# Mutations in a minibinder against a putative phosphoesterase

The starting design is a 69-residue minibinder modelled against a putative phosphoesterase or phosphohydrolase.

Target: MTPPIFFMSDTHFDSERTWTYSRRPFASVADMNQHMLKAINKLPKNSVLWHLGDWGKFEFVEAIRSDIQVQLVMGNWDEDAYKATGLSFEAWRDKLLGMGFAAVYEHPLVLPISNDESYWLCHKPSERNPGYFNLFGHIHRCMLAKANGLNVGVDQHFYAPISLDTVRFWRNAIENHYDEEVWME

Starting design: NELIPKIIESAQKNLNIDELEIFFDLLDIVDEGLDSLSREELIKKLEKKAEKAKGTKKEKVINFYIREL

In silico complex, binder last:
Amino acid sequence: MTPPIFFMSDTHFDSERTWTYSRRPFASVADMNQHMLKAINKLPKNSVLWHLGDWGKFEFVEAIRSDIQVQLVMGNWDEDAYKATGLSFEAWRDKLLGMGFAAVYEHPLVLPISNDESYWLCHKPSERNPGYFNLFGHIHRCMLAKANGLNVGVDQHFYAPISLDTVRFWRNAIENHYDEEVWME
Amino acid sequence: NELIPKIIESAQKNLNIDELEIFFDLLDIVDEGLDSLSREELIKKLEKKAEKAKGTKKEKVINFYIREL
């Protein structure tokens, strides 16, 4: 049995700046943090959560159930935090693993689901791979989809993870029904 | 407090995906500038950044910020 798989990005945990300028619909940063943590903690037992970057305050992973396997693909805020430490990537990754992350990936990668189903995981749209259907973040509420990918940022998805089945729904809609005049870039 | 959200709304309507990426790369710098500088000082700082980025998509996005400020 394969574990349930979910996606999100751009949580920006504990960021008052992001809460404010993205007009996130919460009374406070604390309310924002608790909403997203609650959404993650409602995931099925042993879920795999792919977070495509810009986590925010890393210690918030400690509030997530240990059976949820959080896989972090680094975004630009995460990269800035890493570079500020002066550590090797390996040492910095090990620090995050010690907090509760199941894995940390410095670069975009392929997520193979089956022989016929794969996704390219990246944070920034410019990191997309034209050979794959792409999952990305970074641009928050500004654009949900392109012909070759889907924005999984929380600002697009009610501040919660989205399931692989939801991604499949969007992929089918995009690949089979995409019309640039209707969808617009 | 309402300025940055309005600029994001304008960016959503007017910038393509490559420009939006750069827009969000710069957003923290602009927002921090609004906290610590007058608008005139921030615009001058952005004009210097635009000159260094001349001929690039980054220049276009910086000029977008200047127009919205």

The binder's first helix lies against target Tyr21 and Arg23 and reaches Arg141 and Cys142. Its second helix runs from a largely hydrophobic patch around target Ile139, past Lys124 and His138, to Trp77 and Arg17. All structures and binding effects described here are computational predictions, not measurements. Each trial mutates the binder and is compared with the parent, the best design up to that point.

## E9D

Binder Glu9, in the first helix, only grazes target Arg141. Carrying E9D, the binder is predicted to bind better than the starting design, and the variant becomes the parent. Asp9 forms salt bridges with target Arg23 and Arg141, while binder Leu20 gains contact with target Met143. The shorter side chain probably holds its carboxylate where both arginines can reach it.

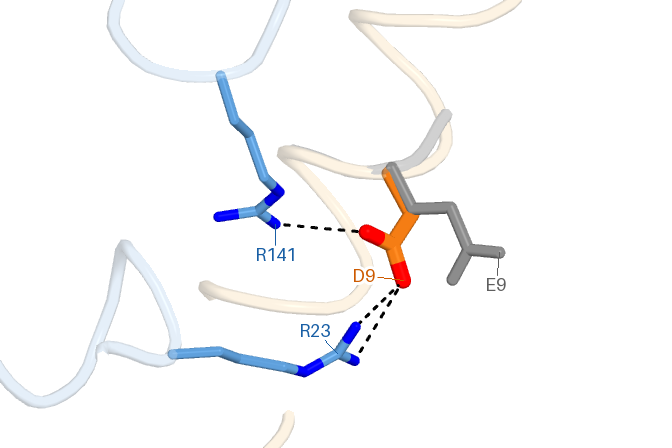
E9D, with the old side chain in gray, the new one in orange, and target Arg23 and Arg141 in blue. Throughout, dashed lines are the polar contacts of just the one model drawn; the description keeps to bonds found in a majority of the models.

## D25K

Binder Asp25, in the second helix, forms a salt bridge with target Lys124 and a hydrogen bond with His138. D25K is likely a large setback. Lys25 makes neither interaction and brings positive charge close to Lys124, which suggests that repulsion compounds the loss. Binder Leu20 also loses target Met143.

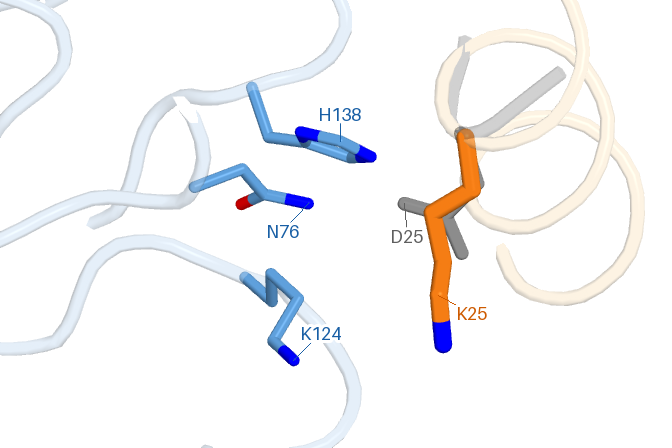
D25K beside target Asn76, Lys124 and His138.

## P5V

Binder Pro5, in the first helix, rests against target Tyr21 and Arg23, and its backbone hydrogen-bonds to Arg141. The P5V variant underperforms the parent in the prediction. Valine keeps the side-chain contacts but loses the hydrogen bond, perhaps because proline's rigid ring helps position this stretch of backbone.

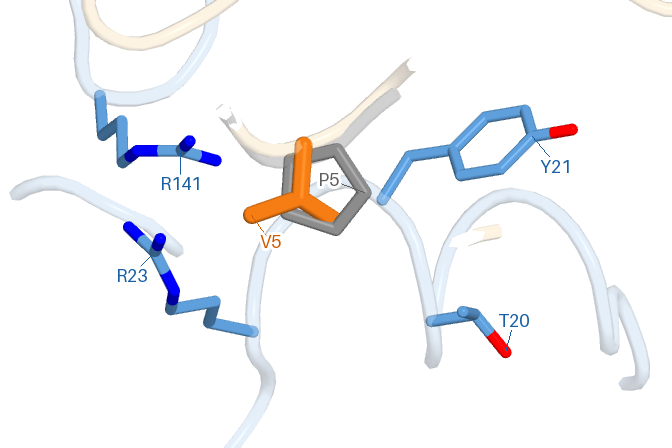
P5V with target Thr20, Tyr21, Arg23 and Arg141.

## E32A

Binder Glu32, in the second helix, forms a salt bridge with target Arg17. Given E32A, the variant is expected to bind about as well as the parent, which is retained. Ala32 has no persistent target contact. The bridge may be dispensable because binder Asp31 and Asp35 also pair with Arg17.

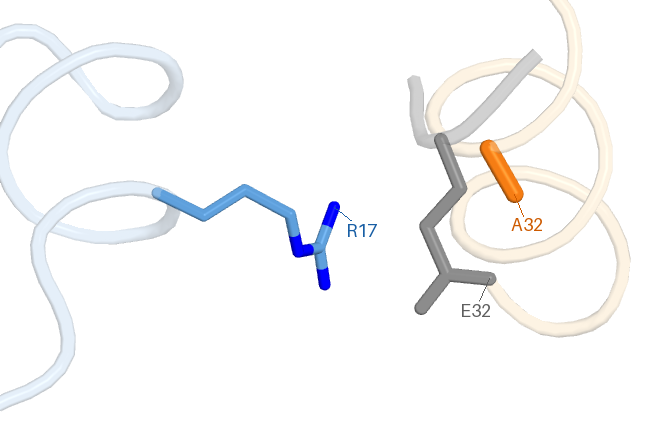
E32A near target Arg17.

## I17D

Binder Ile17, in the second helix, nestles among target Pro125, Phe136, Ile139, Met143 and Lys146. The binder bearing I17D performs far worse than the parent in the model. Asp17 gains a salt bridge with Lys146 and still touches Met143 but loses the rest, and binder Leu20 loses Ile139 and Met143. The ion pair apparently cannot repay the lost hydrophobic packing.

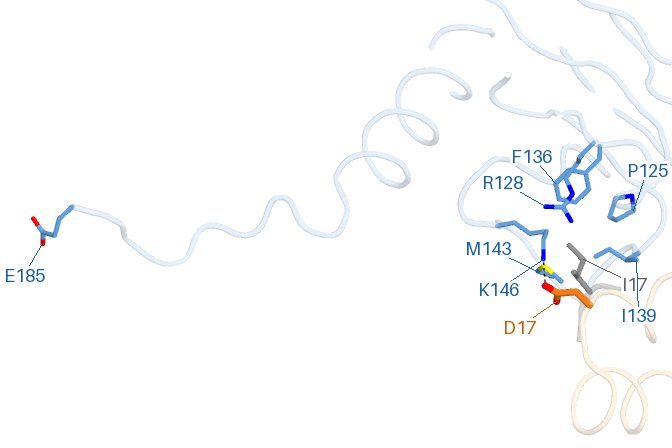
I17D among target Pro125, Arg128, Phe136, Ile139, Met143, Lys146 and Glu185.

## E21Q

Binder Glu21, in the second helix, lies against target Lys124, Pro125, Ser126 and His138. It hydrogen-bonds to the side chain and backbone of Ser126, and through its own backbone to His138. For E21Q, predicted binding is much lower. The variant cannot be placed reliably on the target, so its contacts are unknown. Glutamine is similar in size, which points to a need for the carboxylate's charge or hydrogen-bond acceptors.

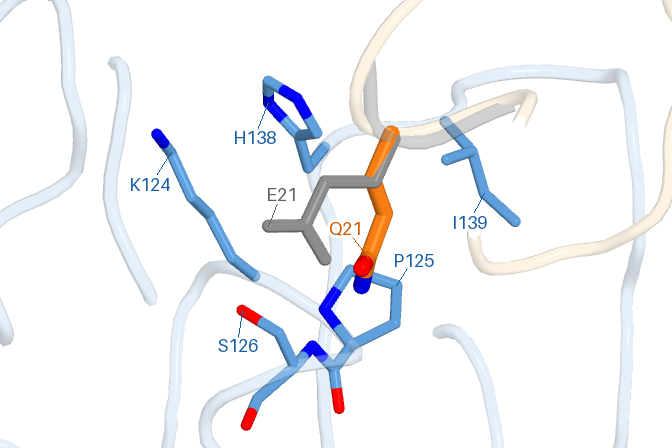
E21Q, with the variant laid onto the parent's pose, beside target Lys124, Pro125, Ser126, His138 and Ile139.

## D31K

Binder Asp31, in the second helix, lies against target Arg17 and forms a salt bridge with it. Carrying D31K, the binder is predicted to bind far worse than the parent. Lys31 touches Arg17 and target Tyr21, but like charges now meet where opposite charges paired, the probable cause. Binder Leu20 also loses target Met143.

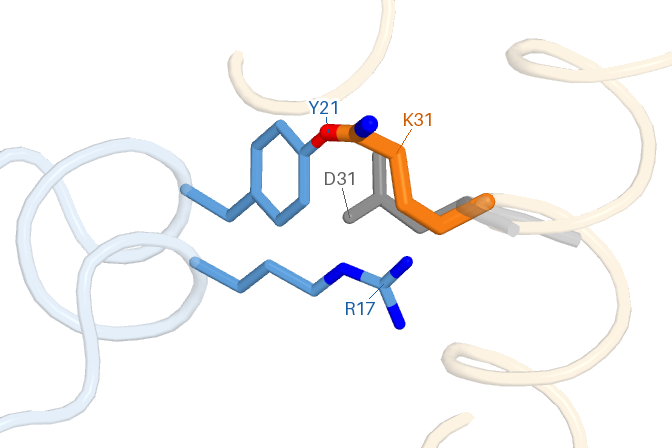
D31K with target Arg17 and Tyr21.

## L20F

Binder Leu20, in the second helix, contacts target Ile139, Cys142 and Met143. L20F is likely a major setback. No dependable binding arrangement emerges, so any explanation is tentative, but a rigid aromatic ring may be too bulky for the space leucine fills.

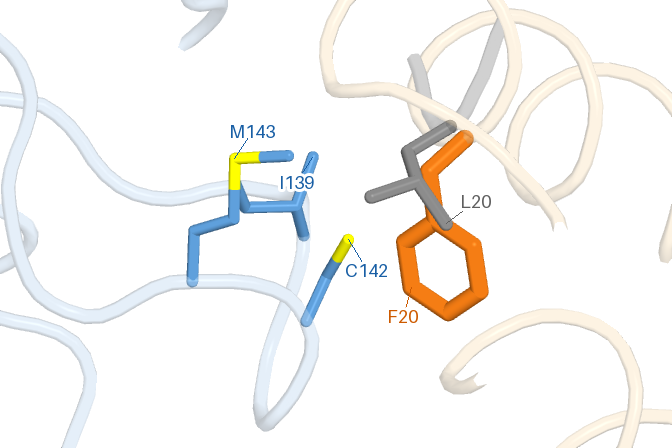
L20F beside target Ile139, Cys142 and Met143.

## F24Q

Binder Phe24, in the second helix, covers target His138, Ile139, His140 and Cys142. Against the parent, F24Q underperforms by a wide predicted margin. Gln24 retains only His138, suggesting that a flexible polar side chain cannot replace the ring's broad nonpolar face.

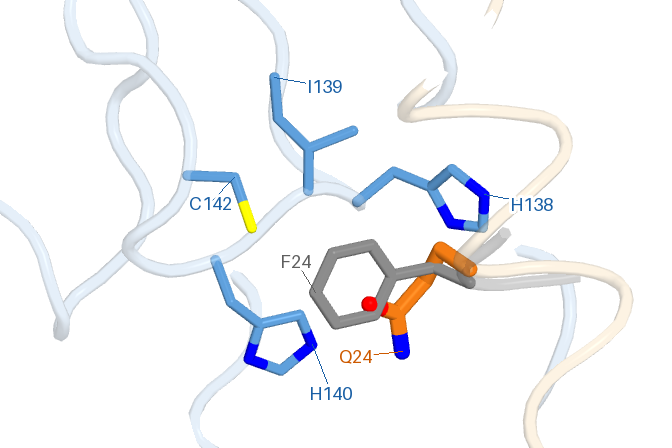
F24Q with target His138, Ile139, His140 and Cys142.

## I8E

Binder Ile8, in the first helix, touches target Tyr21 and Arg141. Given I8E, the variant is expected to fall short of the parent in binding. Glu8 forms a salt bridge with Arg141 and reaches target Cys142 but leaves Tyr21. Nonpolar contact with the tyrosine seems worth more than another ion pair with Arg141.

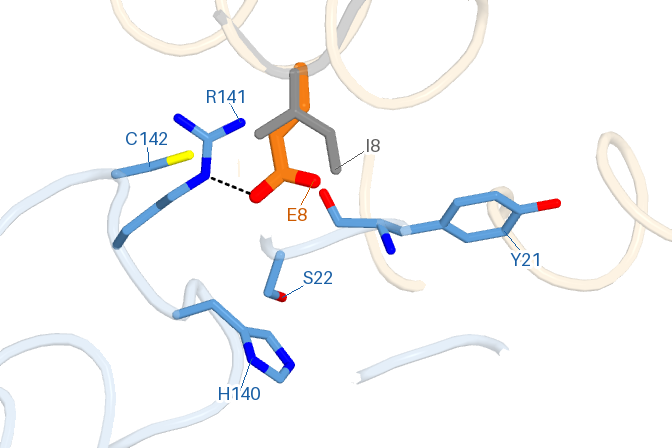
I8E among target Tyr21, Ser22, His140, Arg141 and Cys142.

## F24K

This trial returns to binder Phe24, whose ring meets target His138, Ile139, His140 and Cys142. The binder bearing F24K performs far below the parent in the prediction, and its placement on the target is uncertain. As with glutamine, loss of the aromatic surface is the likely cause, and burying a charge may add to the cost.

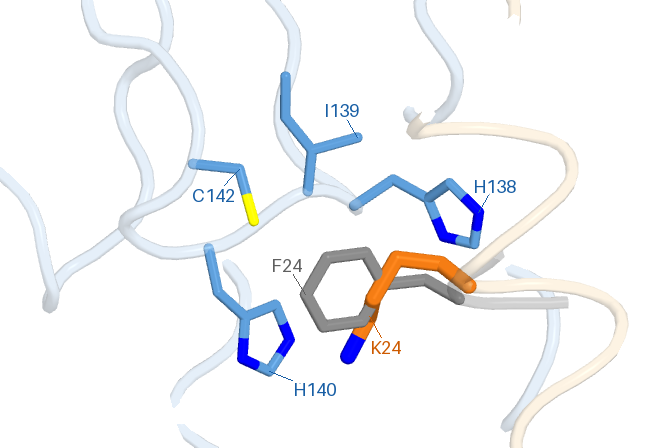
F24K with target His138, Ile139, His140 and Cys142.

## E2Y

Binder Glu2, in the N-terminal loop, forms a salt bridge with target Arg23. For E2Y, computed binding is lower. Tyr2 makes no lasting contact with the target, so the lost charge pairing appears to matter even at the end of the chain.

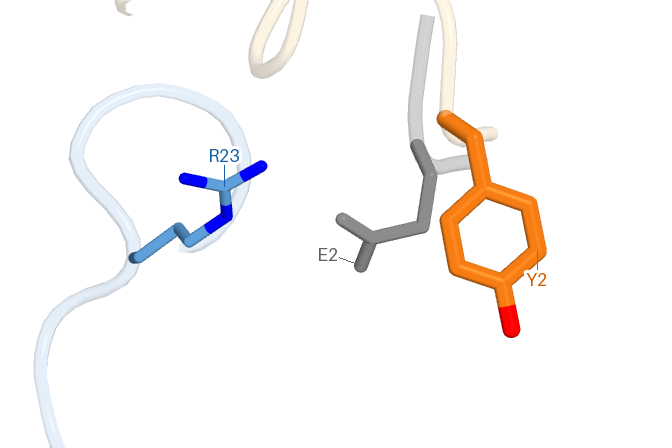
E2Y near target Arg23.

## D25P

Binder Asp25, which pairs with target Lys124 and hydrogen-bonds to His138, now becomes proline. Carrying D25P, the binder is predicted to bind much worse than the parent. Pro25 merely rests against His138, while binder Phe24 loses His138 and Leu20 loses target Met143. Both replacements at this position remove the aspartate's polar interactions, the likely shared cause, and proline may also distort the helix.

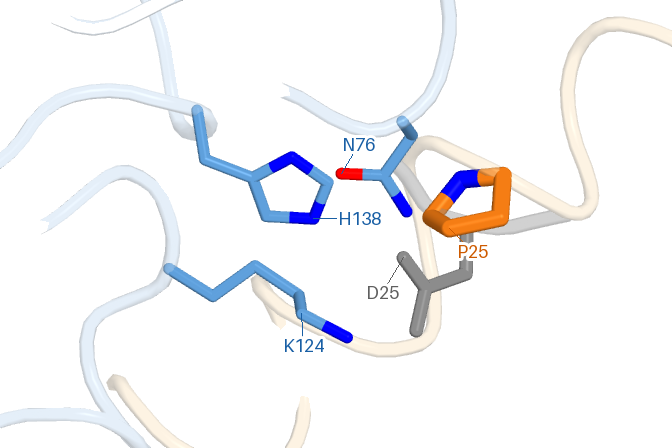
D25P beside target Asn76, Lys124 and His138.

## D28V

Binder Asp28, in the second helix, touches target Trp77 and hydrogen-bonds to it. D28V is likely a setback. Val28 still touches Trp77 but its side chain cannot accept a hydrogen bond, which plausibly explains the decline. Binder Leu20 again loses target Met143.

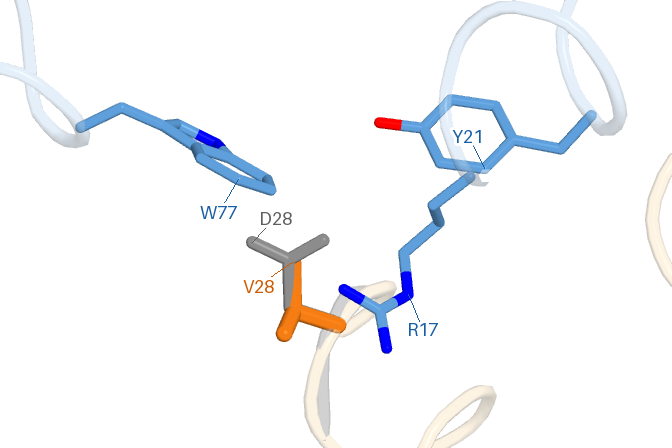
D28V with target Arg17, Tyr21 and Trp77.

## L27M

Binder Leu27, in the second helix, sits against target Tyr21. L27M roughly matches the parent in predicted binding and is not carried forward. Met27 only brushes Tyr21, and binder Asp28 comes near the like-charged target Asp80. Neither shift appears costly, so a flexible nonpolar side chain seems tolerated here.

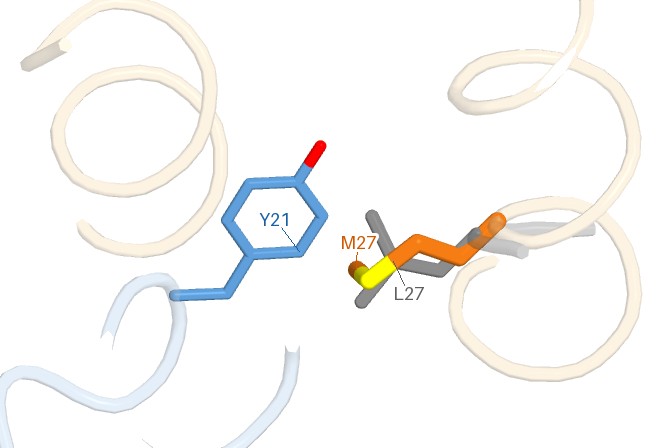
L27M beside target Tyr21.

## N16S

Binder Asn16, in the loop between the first two helices, makes marginal contact with target Glu185. Given N16S, the variant is expected to roughly equal the parent, which stays in place. Ser16 has no regular target partner, and there was probably little to lose.

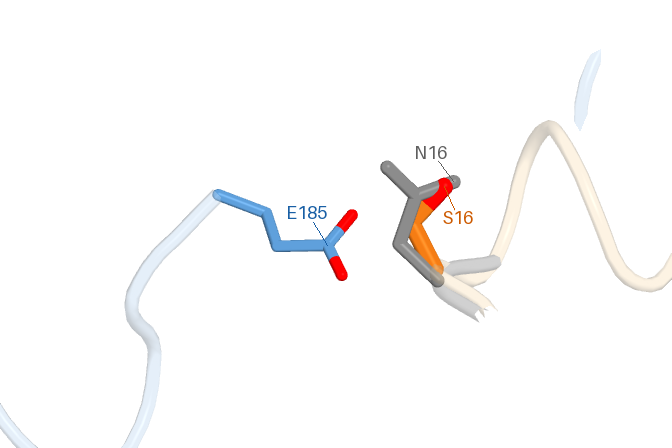
N16S near target Glu185.

## I4M

Binder Ile4, in the first helix, leans on target Tyr21. The binder bearing I4M outperforms the parent in the prediction and becomes the new parent, with Asp9 retained. Met4 also contacts Tyr21, and the backbone of binder Asp31 gains a hydrogen bond to target Arg17. Flexible methionine may let the helices settle more favorably, although the contacts at position 4 do not themselves explain the gain.

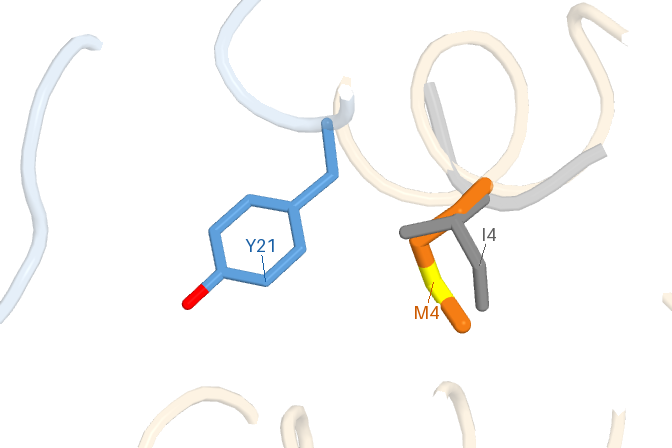
I4M beside target Tyr21.

## L27F

Binder Leu27 still contacts target Tyr21 in the E9D+I4M parent. For L27F, predicted binding is far lower. Phe27 reaches target Arg17 as well as Tyr21, and binder Asp28 and Glu32 gain salt bridges with Arg17. However, Asp28 loses its hydrogen bond to Tyr21 and its packing with target Trp77, and Asp31 loses its backbone hydrogen bond to Arg17. Since methionine was tolerated, the ring's rigid bulk probably disrupts this network.

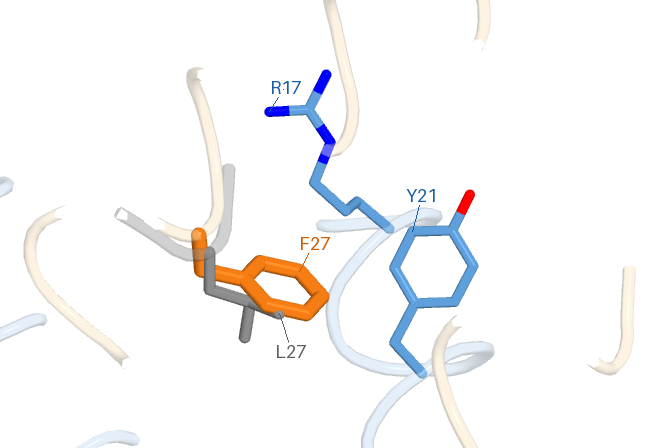
L27F with target Arg17 and Tyr21.

## The final design and what the target favors

The best design overall is E9D+I4M. It is predicted to bind far better than the starting design, and its interface is modelled with confidence.

Final design: NELMPKIIDSAQKNLNIDELEIFFDLLDIVDEGLDSLSREELIKKLEKKAEKAKGTKKEKVINFYIREL

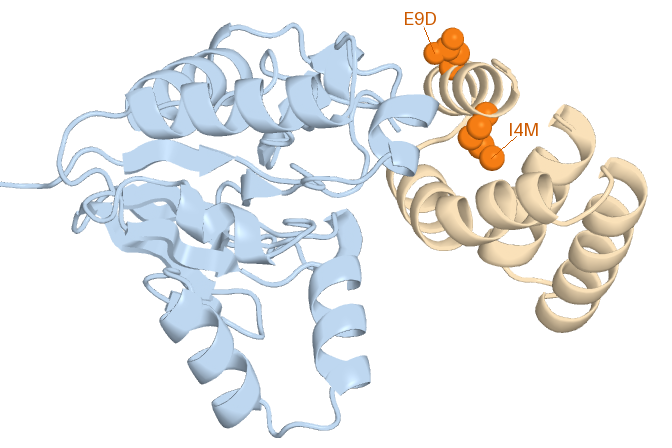
The final complex, with the target in pale blue, the binder in pale orange, and the side chains that differ from the start as orange spheres.

The predictions favor a hydrophobic center on the binder's second helix: Ile17 and Leu20 against the patch around target Ile139 and Met143, and Phe24 across His138, Ile139, His140 and Cys142. Target Tyr21 is best met by binder Met4, Pro5, Ile8 and leucine or methionine at 27.

Around these contacts, the models favor specific carboxylates. Binder Glu21 serves target Ser126, Asp25 serves Lys124 and His138, and Asp31 serves Arg17, and changing any of them carries a large predicted cost. Binder Asp28 contributes at target Trp77, Glu2 at Arg23, and the short Asp9 at both Arg23 and Arg141. Binder positions 16 and 32 tolerate the smaller residues tried.

The predictions argue against lysine facing the target's basic residues, proline at binder position 25, phenylalanine at 20 or 27, and polar or charged replacements at 8, 17 or 24. In these models, a new salt bridge helps when it adds to the existing interface, but not when it displaces hydrophobic packing or established hydrogen bonds.